# Editing a minibinder against Arabidopsis sphingosine kinase 2

The target was the DAGKc domain of sphingosine kinase 2 from Arabidopsis thaliana.

Target sequence: GRPKRLLVFVNPFGGKKSAREIFVKEVKPLFEDADVQLEIQETKYQLHAKEFVKSMDVSKYDGIVCVSGDGILVEVVNGLLERADWRNALKLPIGMVPAGTGNGMIKSLLDTVGLRCCANSATISIIRGHKRSVDVATIAQGN

Starting binder sequence: QNEVDPKERFKGPIRRLRRGNLSYEIDPKKQTITFRRKSDGKEIEIPFDNIRMRRAPFWLGGEDEDADLLLALHLLANDAFQ

Structure prediction before any mutation:
């Protein structure tokens, strides 16, 4: 179904074409026009997104959106996996919106699936709510 | 449970992929993935036994298996080089 409440991570830094500028001008209005409620977290330091998702109440959201930055995506995935309740937390869908710089992997991934590598197309895909199961992977050192 | 067995996921012939500053070689007979960073030639080899894979829902269009594989490889490369 279509998401109603999303947690959004945005990297506010990125030079002249910052992820925040693209988010405010292109991404946020599309979500608002679709009646999607947003909780916006502008990342302030390395590992901010990871720490937030490790401790958050997952029941508050229908999904997580990473606006820009391969690093934010990595932090979110690893943070969810490090939770004691990771099986439940990992049910939360994850979206990727390319914006600004540092999106090499996200852009490559979106191009591979035939989406145009732009913020608008990625946002519309999230609003439509179509999900698929993909593999996430980490290096384990036993327990 | 959403756990994925790397031996099953990566079975078949050797697969080699290149994206940006990284290349990946998945060798099912050796049961390893080798990451090579183009900028400095650094190479890291990770055995399948050290990999934990899980399925997660993403808002990602299409059904391209290469996209699924690239995401997993990117996440592993991030861990391996850190």
């Amino acid at each position: 179904g279509r998401p109603k409440r999303l947690l959004v991570f945005v990297n506010p830094f990125g030079g002249k074409k910052s992820a925040r500028e693209i988010f405010v001008k292109e991404v946020k209005p599309l979500f608002e026009d679709a009646d999607v409620q947003l909780e916006i977290q502008e990342t302030k330091y390395q590992l901010h997104a990871k720490e937030f998702v490790k401790s958050m109440d997952v029941s508050k959201y229908d999904g997580i959106v990473c606006v820009s930055g391969d690093g934010i995506l990595v932090e979110v995935v690893n943070g969810l996996l490090e939770r004691a309740d990771w099986r439940n937390a990992l049910k939360l869908p994850i979206g990727m919106v390319p914006a600004g710089t540092g999106n090499g992997m996200i852009k490559s991934l979106l191009d591979t699936v035939g989406l145009r590598c732009c913020a608008n197309s990625a946002t519309i895909s999230i609003i439509r709510g179509h999900k698929r199961s993909v593999d996430v992977a980490t290096i384990a050192q036993g327990n | 449970q959403n756990e994925v067995d790397p031996k099953e996921r990566f079975k078949g012939p050797i697969r080699r992929l290149r994206r940006g500053n990284l290349s990946y070689e998945i060798d099912p007979k050796k049961q390893t993935i080798t990451f090579r960073r183009k900028s400095d030639g650094k190479e890291i080899e990770i055995p399948f036994d050290n990999i934990r894979m899980r399925r997660a829902p993403f808002w990602l269009g299409g059904e391209d298996e290469d996209a699924d594989l690239l995401l997993a490889l990117h996440l592993l490369a991030n861990d391996a080089f850190q």

All structures and binding outcomes were computed rather than measured.

## Step 1: R9Y, P57L and D79N

Binder R9 formed a salt bridge with target D135, P57 lay against target K91 and P93, and D79 hydrogen-bonded to the backbone of target I139. Predicted binding was greatly reduced, so the starting sequence remained the working design. The binder could not be placed reliably, leaving no contacts to explain the loss.

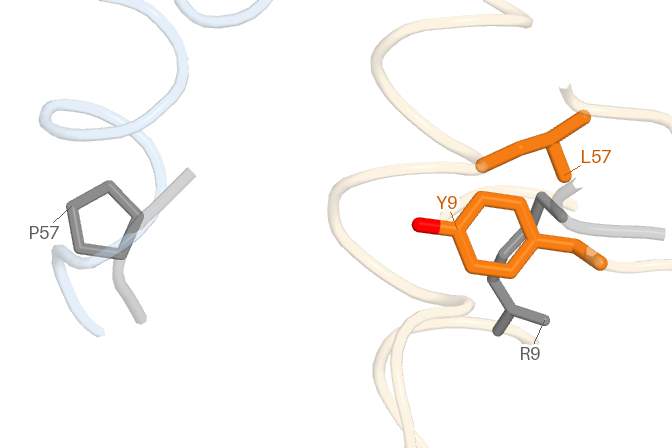
P57L and R9Y, with the earlier binder overlaid on the new pose; old side chains are gray, new ones orange and target residues, wherever drawn, blue. Here and below, any dashes link polar atoms that lie close in one sampled model; a bond that most other predictions lack is treated as absent in the text.

## Step 2: R9N and D66N

In the binder's first helix, R9 paired with target D135, while D66 in the second had no stable partner. Predicted binding was essentially unchanged, and neither edit was kept. N9 only grazed target D135 and N66 stayed free, suggesting that this salt bridge was dispensable.

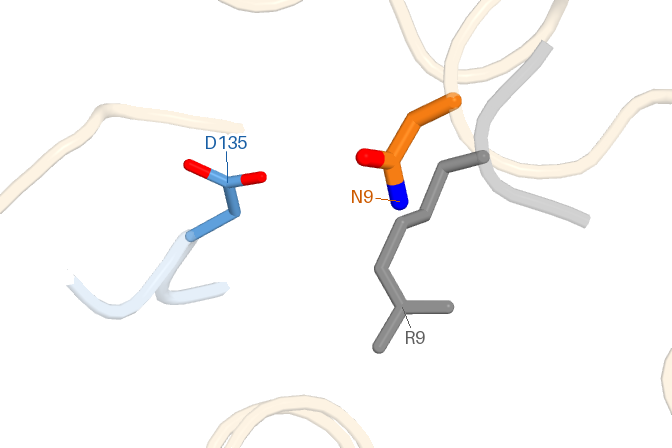
R9N beside target D135.

## Step 3: P57R and D79Q

Binder strand residue P57 touched target K91, P93 and I94, and helix residue D79 met target I139. The pair was predicted to be helpful and entered the working design.

R57 retained the proline's partners, reached target K131 and R132, and hydrogen-bonded to target S133. Q79 kept the bond to target I139 and added contact with T138. Longer polar side chains probably covered more of the target's strands, although neither edit was tested alone.

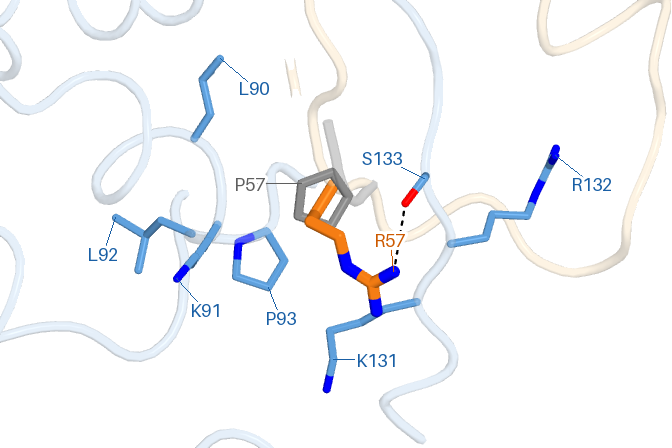
P57R among target K91, P93, K131, R132 and S133.

## Step 4: R19E and R57L

Binder R19 brushed target M105 and T112, while R57 spanned target K91, P93 and K131 to S133. These edits were predicted to be very harmful and were discarded. No reliable complex emerged. Both variants carrying L57 had ended this way, which cast suspicion on leucine without clearing the charge reversal at position 19.

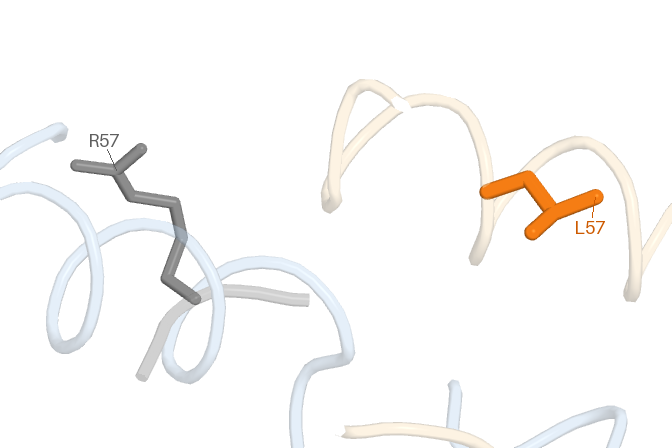
R57L, with the earlier binder overlaid on the new pose.

## Step 5: N2D and W59Y

Binder N2 rested on target W86, and loop residue W59 sat among target L6, P93, G95, I126 and K131. Predicted binding was improved, and both edits were carried forward.

D2 added a salt bridge to target R87. Y59 preserved most of the tryptophan's contacts and hydrogen-bonded to the backbone of target D62, presumably through its hydroxyl. Either new polar interaction could have contributed.

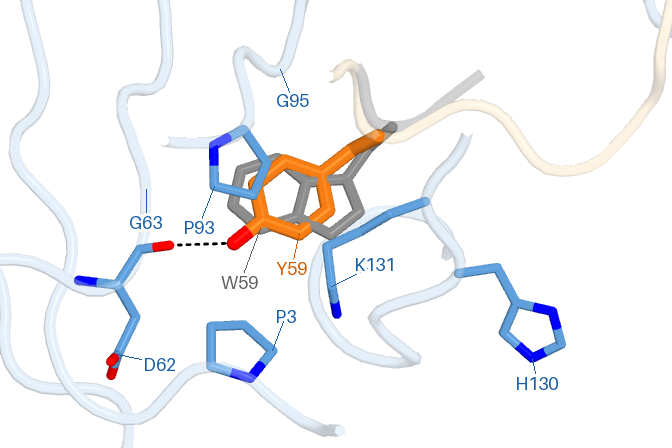
W59Y with target D62, G63, P93, G95 and K131.

## Step 6: P47D, A72P and H74N

Binder P47 had no lasting target contact; in the second helix, A72 skimmed target D135 and A137, and H74 touched target M105. The combination was predicted to be slightly helpful and joined the working design.

P72 settled against target D135 and V136, N74 still met target M105, and D47 remained unengaged. The proline ring may have filled a small gap, but its contribution was not isolated.

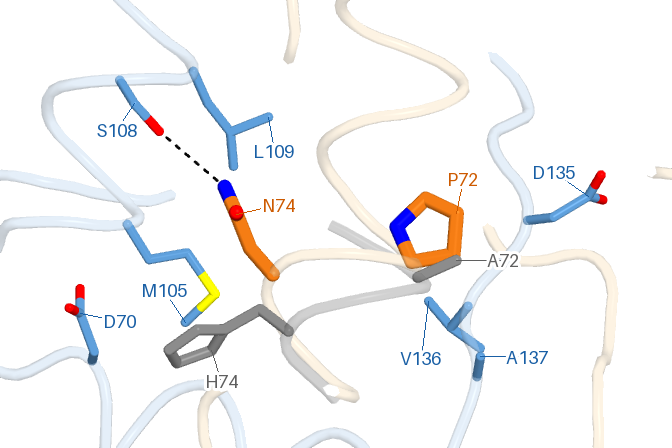
H74N and A72P with target D70, M105, D135, V136 and A137.

## Step 7: R52K and L71D

Binder R52 made a backbone hydrogen bond with target T138, and helix residue L71 nestled against target L109 and V134. Predicted binding was sharply reduced, and the edits were dropped.

K52 preserved the arginine's contacts, whereas D71 lost both of the leucine's partners. The likelier cause was therefore L71D, since a short, charged side chain is poorly suited to a hydrophobic patch.

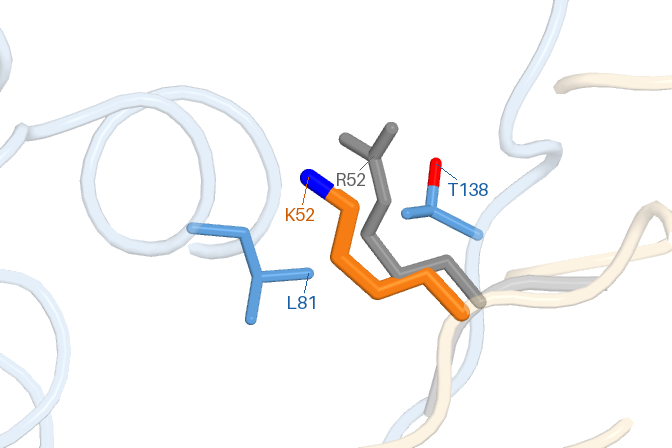
R52K near target L81 and T138.

## Step 8: N74L and Q79S

Binder N74 touched target M105, and Q79 hydrogen-bonded to target T138 and I139. The edits were predicted to be harmless but brought no gain and were not retained. L74 still met target M105, while S79 touched target I139 without either hydrogen bond. Those bonds may have mattered little, or the leucine may have offset their loss.

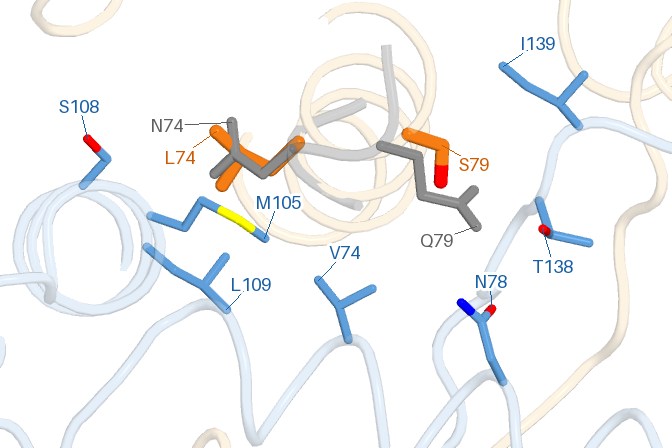
Q79S and N74L with target M105, L109, T138 and I139.

## Step 9: R54M and L76W

Binder R54 lay across target L81, W86 and L90, and L76 covered target A137 to I139. The pair was predicted to be strongly harmful and was rejected.

M54 kept the arginine's contacts, but the binder shifted, with W76 now against target D70, V74 and M105. Tryptophan was probably too bulky for the leucine's site.

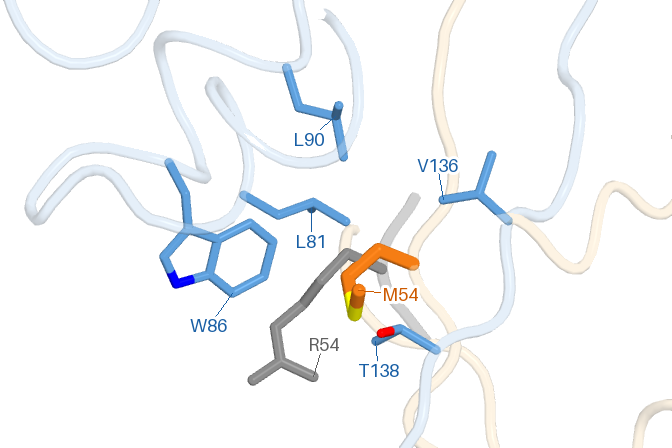
R54M with target L81, W86, L90 and V136.

## Step 10: D2W and R54N

Binder D2 touched target W86, as did R54, which also met target L81 and L90. With predicted binding about the same, the working design stood. W2 extended to target R87 and K91, and N54 held the arginine's contacts, including the backbone bond to target V136. A positive charge at position 54 thus appeared unnecessary.

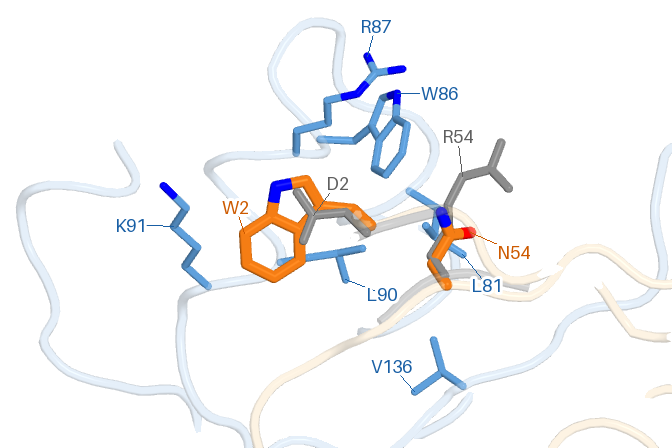
R54N and D2W with target L81, W86, R87, L90 and K91.

## Step 11: Y59W and L60I

In the binder's loop, Y59 hydrogen-bonded to target D62, and L60 leaned on target V113 and R132. Predicted binding was effectively unchanged, and neither edit was adopted. W59 lost that bond but reached target P3, L6, G63 and H130, while I60 exchanged target V113 for M96. Broader packing may have balanced the missing hydrogen bond.

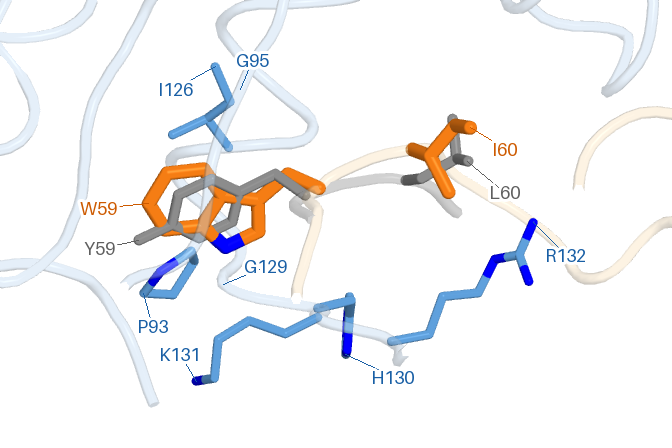
Y59W and L60I with target P93, G95, I126, K131 and R132.

## Step 12: V4I and L60F

Binder V4 sat against target D135, and L60 against target V113 and R132. This pair was predicted to be harmless, without benefit, and was set aside. I4 kept the valine's partner, while F60 met target M96, R132 and V134 and made a backbone bond with target H130. The loop seemed able to accommodate different hydrophobic shapes.

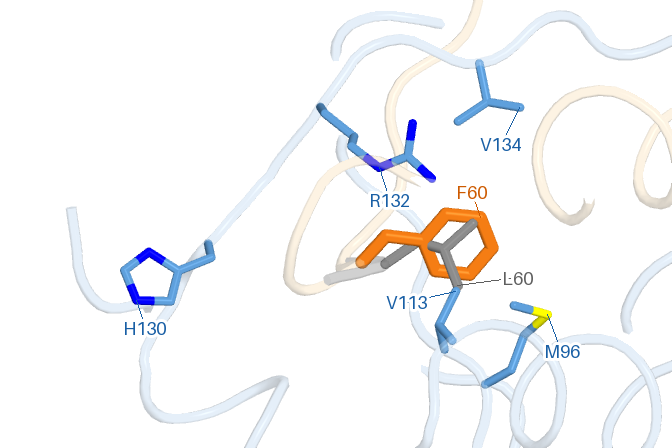
L60F among target M96, V113, H130, R132 and V134.

## Step 13: Y59W and E63D

Binder Y59 lay by target P93 and bonded to target D62, while E63 made only glancing contact with target R132. Predicted binding was again about level, so the working design was retained.

W59 traded the hydrogen bond for wider contact, and D63 formed a salt bridge with target R132. Two neutral returns to tryptophan suggested that either ring suited position 59, although both came with another edit.

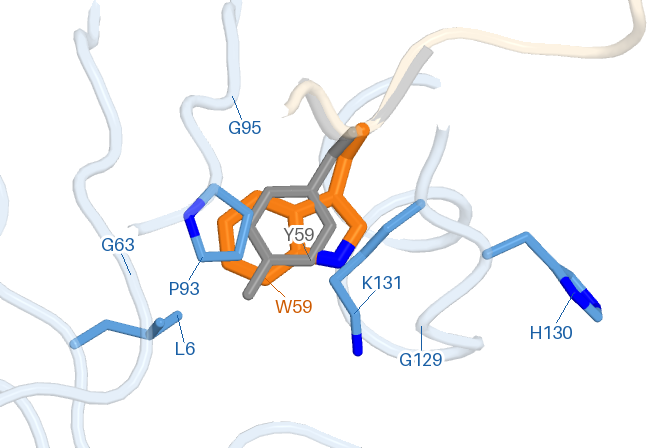
Y59W with target L6, G63, P93, G95 and K131.

## Step 14: F58Y and A80Y

Binder strand residue F58 was tucked against target I94, M96 and V136, and A80 lightly touched target I139. Predicted binding was greatly reduced, and both edits were abandoned.

Y58 lost target V136 and gained L73 and V134, while Y80 rested on target I139. Burying a hydroxyl among hydrophobic residues may have been costly, but the added bulk at position 80 could not be excluded.

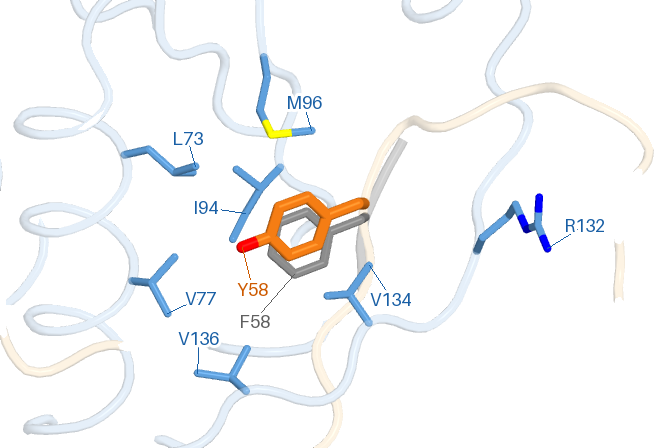
F58Y among target L73, I94, M96, V134 and V136.

## Step 15: D66N and L76W

Binder D66 grazed target T112, and L76 lay along target A137 to I139. The edits were predicted to be very harmful and were not kept.

N66 had no stable partner, and W76 moved toward target N78 and L81, keeping only T138 from the leucine's site. Because D66N had been tolerated in step 2 and L76W had accompanied the loss in step 9, tryptophan was the probable cause.

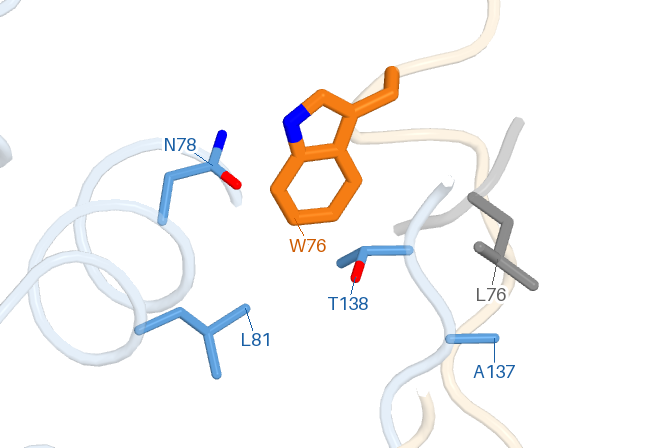
L76W with target N78, L81, A137 and T138, the earlier binder overlaid on the new pose.

## Final design and predicted preferences

The best design was that of step 6, carrying N2D, P47D, P57R, W59Y, A72P, H74N and D79Q. Its predicted binding was greatly improved over the start, and its interface was modelled with confidence.

Final binder sequence: QDEVDPKERFKGPIRRLRRGNLSYEIDPKKQTITFRRKSDGKEIEIDFDNIRMRRARFYLGGEDEDADLLLPLNLLANQAFQ

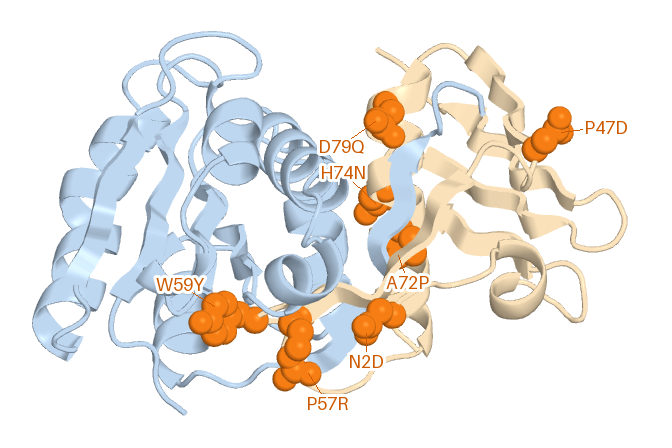
The final complex, with the target pale blue, the binder pale orange and side chains that differ from the start as orange spheres.

The predictions favored a binder strand, residues 52 to 58, whose backbone paired with target R132 to T138, beside a helix presenting leucines. They favored F58 against target I94, M96 and V136, L71 against target L109 and V134, and L76 along target A137 to I139.

Around this core, the preferred binder had arginine at 57 and tyrosine or tryptophan at 59, with a hydrophobic residue at 60. Binder D2, P72 and Q79 arrived with predicted gains, although positions 2 and 79 also accepted other side chains.

The predictions argued against leucine at binder position 57, aspartate at 71, tryptophan at 76 and possibly a hydroxyl at 58, each inferred from combined edits. Overall, they appeared more sensitive to the fit of the hydrophobic core than to any one salt bridge or side-chain hydrogen bond.